Student: The target is a bacterial DRTGG domain-containing protein, with this sequence: MKLSEIIDLTNAKVVAGDAEKDRELLRAFSSDLMSDVLTLDTEHILLITGLTNLQIVRTAEMADIEVVLLARNKTATPEMIELANETGLVLLETPFSIYRASGLLFQNGLDPVY

The starting antibody Fv is: VH: QVQLQQSDAELVKPGASVKISCKASGYDVNFLLMHWVKQKPEQGLEWIGYILPGSGNTKYNEKFKGKATLTADKSSSTAYMQLNSLTSEDSAVYFCKMGIEGYWGQGTTLTVSS VL: DIVMTQSQKFMSTSLGNRVSVTCKASQNVVEKVAWFQQKPGQSPKTLIYSASNRASGVPDRFTGSGSGTDFTLTINNVQSEDLAEYFCQQTLDYPQTFGGGTKLEIK

The two are predicted to dock like this:
Amino acid sequence: MKLSEIIDLTNAKVVAGDAEKDRELLRAFSSDLMSDVLTLDTEHILLITGLTNLQIVRTAEMADIEVVLLARNKTATPEMIELANETGLVLLETPFSIYRASGLLFQNGLDPVY
Amino acid sequence: QVQLQQSDAELVKPGASVKISCKASGYDVNFLLMHWVKQKPEQGLEWIGYILPGSGNTKYNEKFKGKATLTADKSSSTAYMQLNSLTSEDSAVYFCKMGIEGYWGQGTTLTVSS
Amino acid sequence: DIVMTQSQKFMSTSLGNRVSVTCKASQNVVEKVAWFQQKPGQSPKTLIYSASNRASGVPDRFTGSGSGTDFTLTINNVQSEDLAEYFCQQTLDYPQTFGGGTKLEIK
């Protein structure tokens, strides 16, 4: 699924990173537990989370995650935005809950990690 | 749960235009990508493109750019495909399709005859 | 464009047998392959999505397998209503592309 399609389907806005590079995402993972994210062993993952802290950006870098979708109208902090831009992470914000965003993406062909 | 109802078969002259409709009913159908597919008699299937009815955003197979125009009316959950400058090569059955589990319309037969 | 090849255009089998329909992609499509059944005079019906997931209401005798370039639809315990043409489709990249189809005859 192209990044532009993810943004469209989830009514998202881009708050950090280069979203004009219409990269391909193959799978999604939805979690607020960053220790589970660190166990993931697959590429081109969209991370969907309701957390808004700097540790999400650091976890994404450690797990080679290129795109994070912040759910529930959560707003990225200035520190998150700054670090995301420095590390090349695309940060998105959606008004949808984790479940609604995940369901819409799944129904349109974005596979789960497991 | 999703049902797709297409407009009736069309018989048209070369050089004319036609507008085929696909009405979606079900939960959340404006958030599902509506794909269009062409099937010529005794031939395979060709992907034409998609529209997201809620946003109106489209993607086209380059082969059909200029031939097909996809639109939607989200208030009626109806997608439309307009085919222009019709030739005998456009004679086919056209399907709409929605969702990852694949809900298909019944098909619309287009016959272009001199 | 990614070419999807179904090398067998026709297959014949008997009731209760197992049959396998194959599909080969011209490049790696991961698991982004769907399988459709089209009965004569009808629209296609989705059987399998993402290589191995059955669509709702599809009998357990239909199974999908494969990843990368080689994909298989297996029909166990073939029934008379399985008389149809079977198509694969890759959904990884645009334009999405279909295989040429395999017609299953049941005798």
């Amino acid at each position: 699924m192209k990044l532009s399609e993810i943004i469209d389907l989830t009514n998202a806005k881009v708050v950090a990173g280069d979203a004009e590079k219409d990269r391909e995402l193959l799978r999604a993972f939805s979690s607020d537990l960053m220790s589970d994210v660190l166990t993931l062993d697959t590429e081109h993952i969209l991370l969907i989370t309701g957390l808004t802290n700097l540790q999400i950006v650091r976890t994404a870098e450690m797990a080679d995650i290129e795109v994070v979708l912040l759910a529930r109208n959560k707003t990225a902090t200035p520190e998150m935005i700054e670090l995301a831009n420095e590390t090349g992470l695309v940060l998105l914000e959606t008004p949808f809950s984790i479940y609604r965003a995940s369901g819409l993406l799944f129904q349109n062909g974005l596979d789960p990690v497991y | 749960q999703v049902q797709l109802q297409q407009s009736d078969a069309e018989l048209v002259k070369p050089g004319a235009s036609v507008k085929i409709s696909c009405k979606a009913s079900g939960y959340d159908v404006n958030f599902l990508l509506m794909h269009w597919v062409k099937q010529k008699p005794e031939q395979g299937l060709e992907w034409i493109g998609y529209i997201l009815p809620g946003s109106g955003n489209t993607k086209y197979n380059e082969k059909f750019k200029g031939k097909a125009t996809l639109t939607a009316d989200k208030s009626s959950s109806t997608a439309y495909m307009q085919l222009n400058s019709l030739t005998s090569e456009d004679s086919a059955v056209y399907f709409c399709k929605m969702g990852i589990e694949g809900y298909w319309g019944q098909g619309t037969t287009l016959t272009v005859s001199s | 464009d990614i070419v999807m090849t179904q090398s067998q255009k026709f297959m014949s089998t008997s009731l209760g047998n197992r049959v396998s329909v194959t599909c080969k992609a011209s490049q790696n499509v991961v698991e982004k392959v769907a399988w459709f059944q089209q009965k004569p005079g009808q629209s296609p019906k989705t059987l399998i999505y993402s290589a191995s997931n059955r669509a709702s209401g599809v009998p357990d005798r239909f199974t999908g397998s494969g990843s990368g370039t080689d994909f298989t639809l297996t029909i166990n315990n073939v029934q008379s209503e399985d008389l149809a043409e079977y198509f694969c489709q890759q959904t990884l990249d645009y334009p999405q592309t279909f295989g040429g189809g395999t017609k299953l005859e049941i005798k």

Tutor: All structures and binding effects here are model predictions, not experimental findings.

Student: Numbering each chain sequentially, what does heavy-chain Phe31Tyr in CDR-H1 do?

Tutor: It is predicted to bind better, and is kept. Like phenylalanine, tyrosine rests against target Phe96 and Leu104, a hydrophobic patch suited to a ring, while its backbone hydrogen-bonds to target Asn108. Light-chain Lys32 gains a hydrogen bond to the target's Gly109 backbone, but the unchanged contacts at the replacement itself leave the gain unexplained.

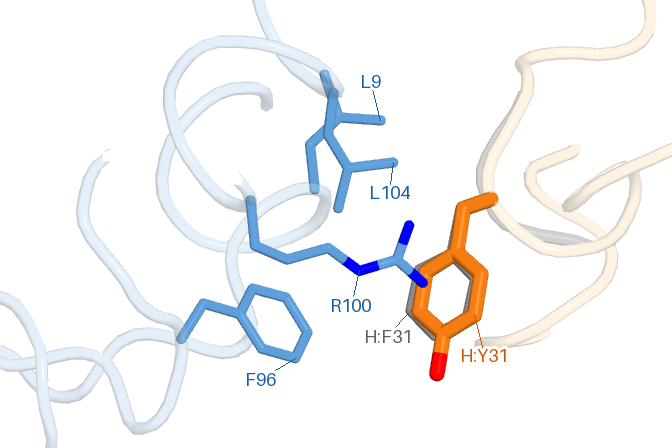
Heavy-chain Phe31Tyr near target Phe96 and Leu104, with the old side chain gray, the new one orange and target residues blue. Only one of the repeated predictions is pictured each time, with dashes for its possible hydrogen bonds; only those that persist from model to model count as bonds in the text.

Student: What about heavy-chain Leu33Tyr, in the same loop?

Tutor: The prediction is better binding, so it joins the best design so far. Tyrosine preserves leucine's packing on target Leu9 and Asn108 and its backbone bond to Asn108. It also lies against target Glu5 and hydrogen-bonds to Asp8, while light-chain Tyr94 now meets target Lys2. The larger ring probably fills this site more fully.

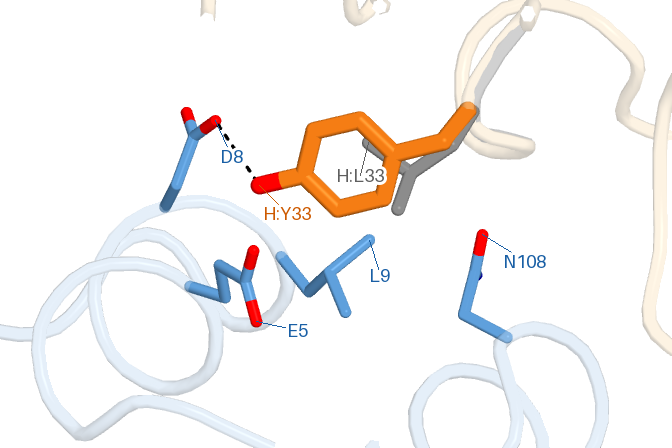
Heavy-chain Leu33Tyr among target Glu5, Asp8, Leu9 and Asn108.

Student: And light-chain Glu31Trp + Leu92Tyr, in CDR-L1 and CDR-L3?

Tutor: Predicted binding is about the same, and neither is kept. Position 31 trades a salt bridge with target Arg27 for packing on Leu26 and Arg27 and a hydrogen bond to Asp111. Position 92 switches from target Glu24 to Leu26. Gains and losses may cancel.

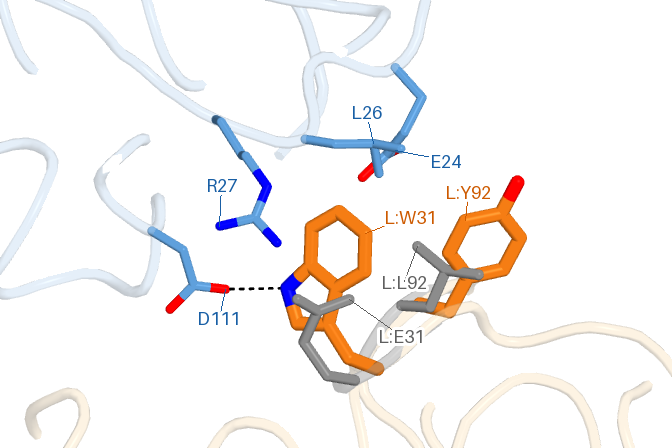
Light-chain Glu31Trp + Leu92Tyr with target Glu24, Leu26, Arg27 and Asp111.

Student: What happens with heavy-chain Leu32Ala + Ile100Leu, in CDR-H1 and CDR-H3?

Tutor: This pair is predicted to bind far worse and is dropped. Alanine loses leucine's contact with target Gln107 and only grazes Asn108. Leu100 retains the backbone bond and packing with target Gln107, but touches Phe106 instead of Gly109. Heavy-chain Asp28 also loses its salt bridge to target Arg100, though new hydrogen bonds form nearby. Looser packing around Gln107 may matter, but neither replacement can be blamed alone.

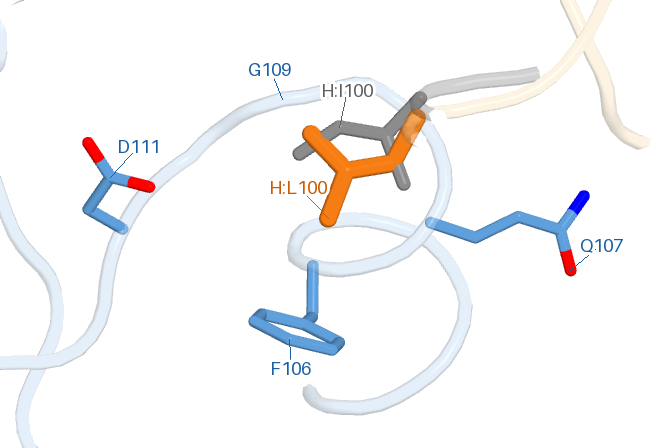
Heavy-chain Ile100Leu beside target Phe106, Gln107 and Gly109.

Student: How does light-chain Ser50Tyr fare in CDR-L2?

Tutor: It is predicted to bind worse, so serine stays. Serine hydrogen-bonds to target Asp111, whereas tyrosine lies along target Gly109, Leu110 and Asp111 and bonds to their backbone. However, light-chain Lys32 loses its salt bridge to Asp111, which may cost more than the added contacts supply.

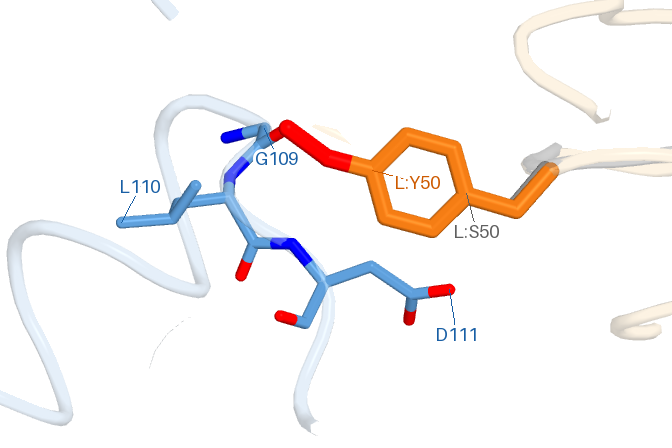
Light-chain Ser50Tyr alongside target Gly109, Leu110 and Asp111.

Student: What does heavy-chain Tyr50Gly do in CDR-H2?

Tutor: Far worse binding is predicted, and tyrosine stays. Its ring packs against target Glu5 and also hydrogen-bonds to it, and glycine can do neither. Heavy-chain Lys59 picks up target Ser4 and Asp22, apparently without making up the loss.

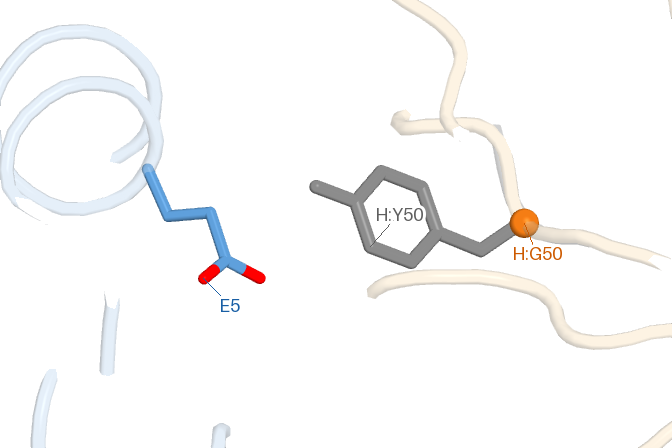
Heavy-chain Tyr50Gly opposite target Glu5.

Student: What about heavy-chain Tyr31Asn + light-chain Leu92Asp?

Tutor: Together they are predicted to bind far worse, and both are discarded. Asparagine retains target Leu104 and the backbone bond to Asn108 but loses Phe96. Aspartate puts a negative charge near target Glu24, where leucine packed, and probably repels it. Light-chain Lys32 and Tyr94 also let go of target Asp111 and Lys2, respectively. The trial cannot apportion the damage.

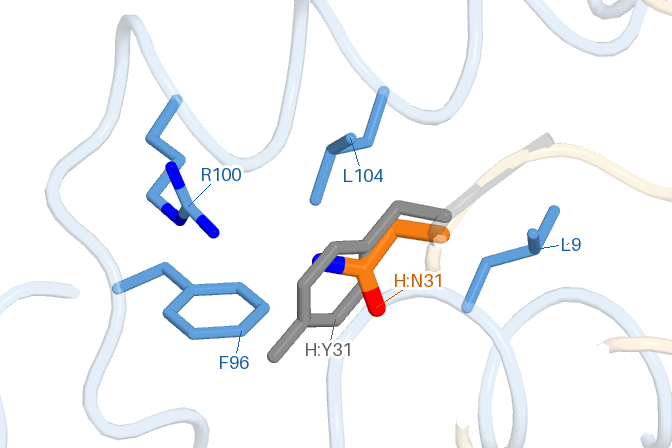
Heavy-chain Tyr31Asn near target Leu9, Phe96, Arg100 and Leu104.

Student: And heavy-chain Tyr33Arg?

Tutor: It is predicted to bind far worse, so Tyr33 remains. Arginine forms a salt bridge with target Glu5 and extra hydrogen bonds to Asn108, but gives up the packing on Glu5 and the bond to Asp8. Heavy-chain Tyr50 stops packing on Glu5 too. A flexible, charged side chain seems a poor substitute for a ring beside hydrophobic target Leu9.

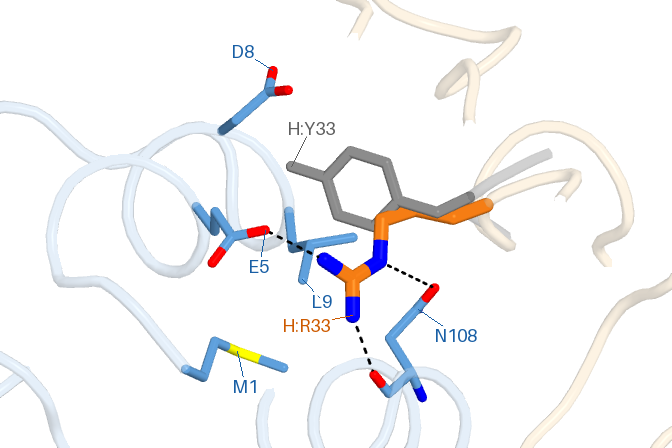
Heavy-chain Tyr33Arg among target Glu5, Asp8, Leu9 and Asn108.

Student: What comes of heavy-chain Asp28Arg + Tyr31Val, both in CDR-H1?

Tutor: Predicted binding is far worse, and the pair is dropped. Aspartate's salt bridge with target Arg100 gives way to positive charge facing positive charge. Valine keeps target Leu104 and the backbone bond to Asn108, but falls short of Phe96.

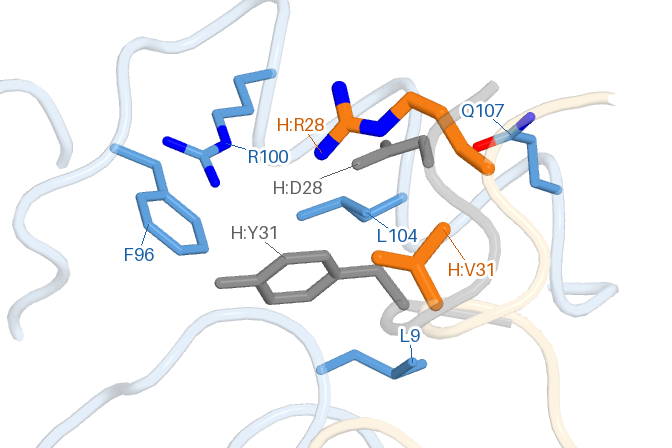
Heavy-chain Asp28Arg + Tyr31Val near target Phe96, Arg100 and Leu104.

Student: What does heavy-chain Tyr31Val do alone?

Tutor: It is predicted to bind worse and is not kept. Again valine touches target Leu104 but misses Phe96. The decline is smaller than for the pair, suggesting that Asp28Arg adds its own penalty, probably through repulsion from target Arg100.

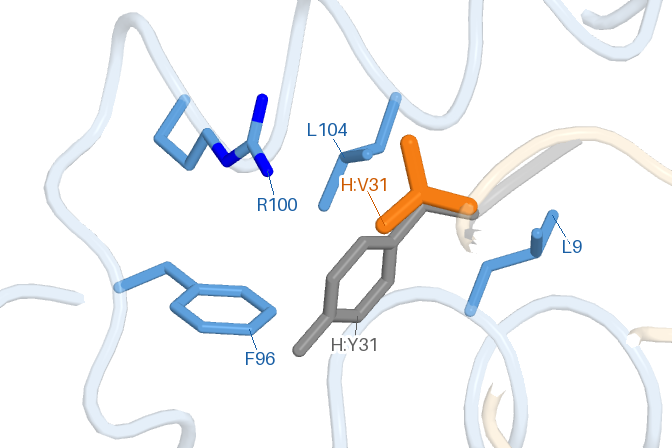
Heavy-chain Tyr31Val facing target Phe96 and Leu104.

Student: How about light-chain Glu31Ser?

Tutor: Little change in binding is predicted, so glutamate stays. Serine gives up the salt bridge to target Arg27 and makes no lasting contact. As tryptophan also suggested, that bridge seems to be worth little overall, perhaps because glutamate sits near the like-charged target Asp111.

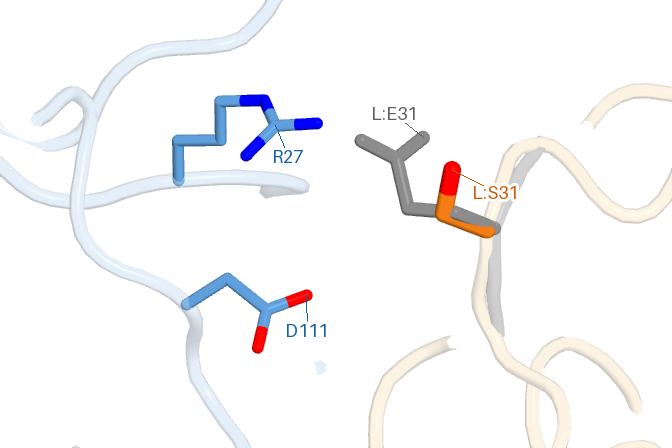
Light-chain Glu31Ser near target Arg27 and Asp111.

Student: And light-chain Ser50His?

Tutor: It is predicted to bind about as well, and is not adopted. Histidine keeps a hydrogen bond to target Asp111 and adds packing on Gly109 and Asp111, while heavy-chain Tyr31 slips off target Phe96. Unlike tyrosine, it spares the light-chain Lys32 salt bridge, which may explain why it is tolerated.

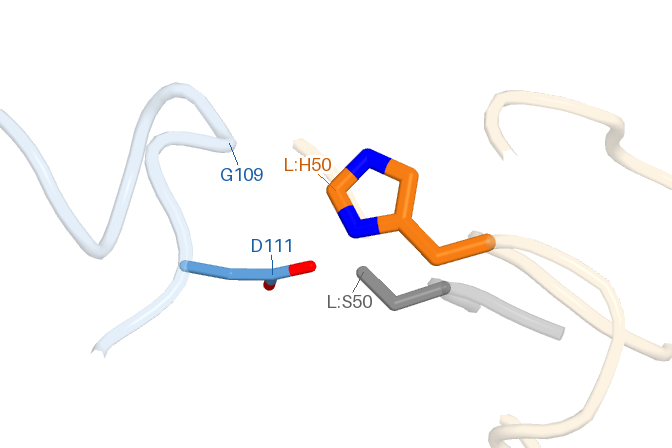
Light-chain Ser50His beside target Gly109 and Asp111.

Student: What happens with heavy-chain Tyr33Pro?

Tutor: The design is predicted to bind far worse and is set aside. It has no reliably modelled binding arrangement, so its contacts are unknown. Proline lacks both the aromatic ring and a backbone NH, and may disrupt the backbone bond to target Asn108 or distort the loop.

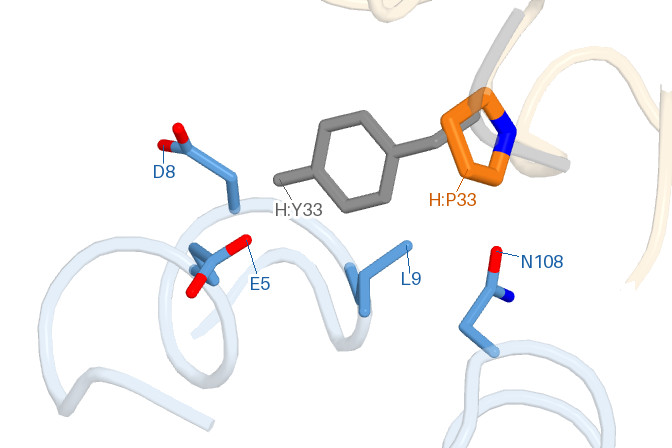
Heavy-chain Tyr33Pro with target Glu5, Asp8, Leu9 and Asn108.

Student: What about heavy-chain Tyr50Arg + Ile100Phe?

Tutor: Worse binding is predicted, so neither is kept. Arginine forms a salt bridge with target Glu5 but lacks tyrosine's packing. Phenylalanine preserves isoleucine's contacts with target Gln107 and Gly109 and adds Phe106, while light-chain Tyr94 loses target Lys2. Losing the ring at position 50 could be the cost, but this trial does not isolate it.

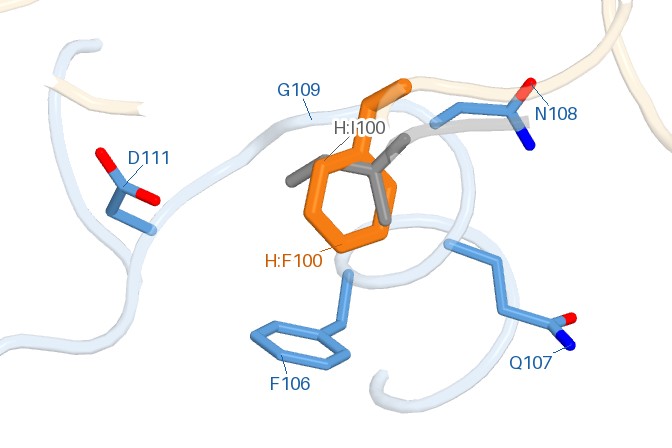
Heavy-chain Ile100Phe near target Phe106, Gln107 and Gly109.

Student: How does heavy-chain Tyr31Ser fare?

Tutor: Predicted binding is essentially unchanged, and tyrosine stays. Serine loses the packing on target Phe96 and Leu104, retaining only the backbone bond to Asn108. That packing therefore looks dispensable, and its loss cannot by itself explain valine's result. The contacts do not show why serine fares better than valine.

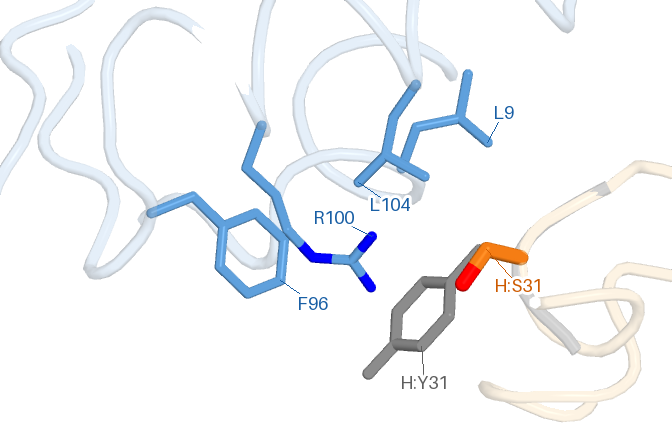
Heavy-chain Tyr31Ser opposite target Phe96 and Leu104.

Student: And heavy-chain Tyr33Trp?

Tutor: It is predicted to bind about equally well, so Tyr33 is retained. Tryptophan keeps the contacts with target Glu5, Leu9 and Asn108 and reaches Met1, but loses the hydrogen bond to Asp8. Heavy-chain Tyr50 and light-chain Tyr94 shed some packing, as they did with arginine. This suggests that a large aromatic ring matters more here than the bond to Asp8.

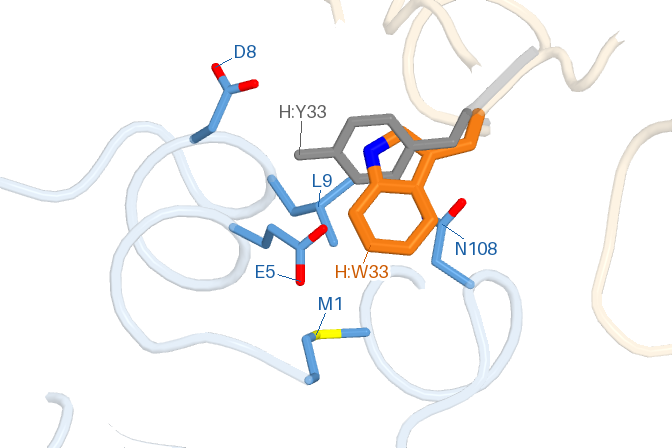
Heavy-chain Tyr33Trp among target Met1, Glu5, Asp8, Leu9 and Asn108.

Student: What do heavy-chain Gly54Asn + Gly99Met do, in CDR-H2 and CDR-H3?

Tutor: The pair is predicted to bind better, and both enter the best design so far. Gly54 had no lasting contact, whereas asparagine hydrogen-bonds to target Asn11, as heavy-chain Tyr31 now does too. Methionine packs against target Gln107, which Gly99 only brushed. Both plausibly use vacant space, though their contributions cannot be separated.

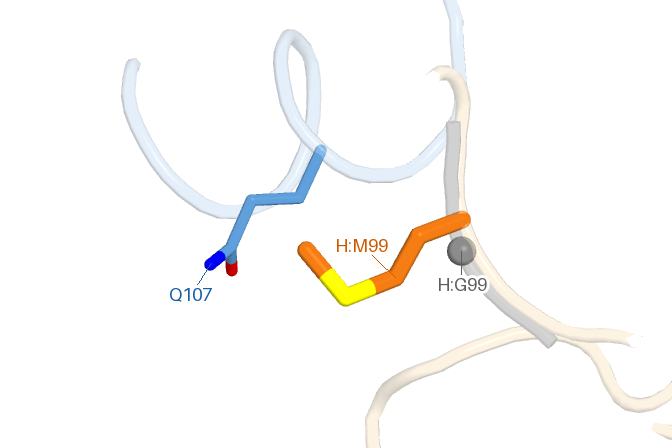
Heavy-chain Gly99Met beside target Gln107.

Student: What about heavy-chain Tyr50Pro?

Tutor: It is predicted to bind far worse and is dropped. Like glycine, proline loses the packing and hydrogen bond with target Glu5. Heavy-chain Tyr31 also loses target Asn11, and heavy-chain Tyr33 stops packing on Asn108. New salt bridges, from heavy-chain Lys59 to target Asp22 and light-chain Asp93 to target Lys2, apparently cannot compensate.

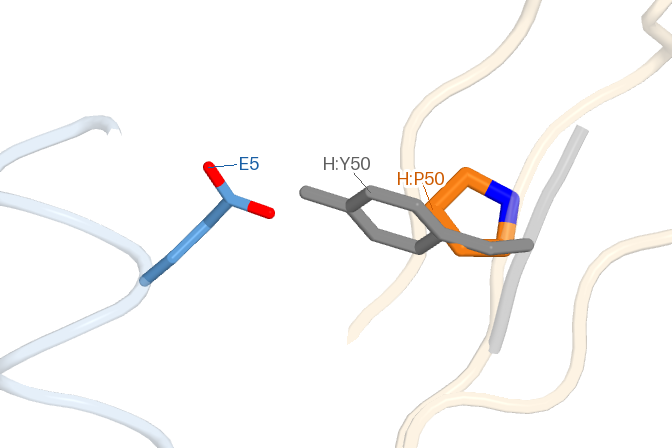
Heavy-chain Tyr50Pro facing target Glu5.

Student: Which design is best overall?

Tutor: The one with heavy-chain Phe31Tyr + Leu33Tyr + Gly54Asn + Gly99Met and the original light chain. It is predicted to bind far better than the start, with a confidently modelled interface. Its sequence is: VH: QVQLQQSDAELVKPGASVKISCKASGYDVNYLYMHWVKQKPEQGLEWIGYILPNSGNTKYNEKFKGKATLTADKSSSTAYMQLNSLTSEDSAVYFCKMMIEGYWGQGTTLTVSS VL: DIVMTQSQKFMSTSLGNRVSVTCKASQNVVEKVAWFQQKPGQSPKTLIYSASNRASGVPDRFTGSGSGTDFTLTINNVQSEDLAEYFCQQTLDYPQTFGGGTKLEIK

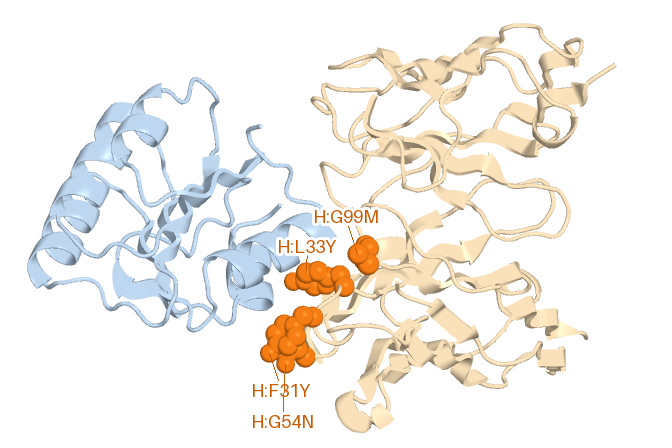
The final complex, with the target pale blue, the binder pale orange and side chains that differ from the start as orange spheres.

Student: What does this target want from a binder?

Tutor: The predictions favor aromatic rings against the target helix bearing Glu5, Asp8 and Leu9: tyrosine or tryptophan at heavy-chain 33 and tyrosine at heavy-chain 50. Around target Gln107 they favor hydrophobic packing from heavy-chain Leu32, Met99 and Ile100, with heavy-chain Asn54 bonding to target Asn11, although these positions were only changed in pairs. Heavy-chain 31 and 33 hold target Asn108 through their backbones, and 31 does well with tyrosine or serine.

They also favor keeping heavy-chain Asp28 opposite target Arg100 and light-chain Lys32 opposite target Asp111, while light-chain 31 is tolerant. They disfavor glycine or proline at heavy-chain 50, arginine or proline at heavy-chain 33, valine at heavy-chain 31, tyrosine at light-chain 50, and probably like charges facing target Arg100 or Glu24.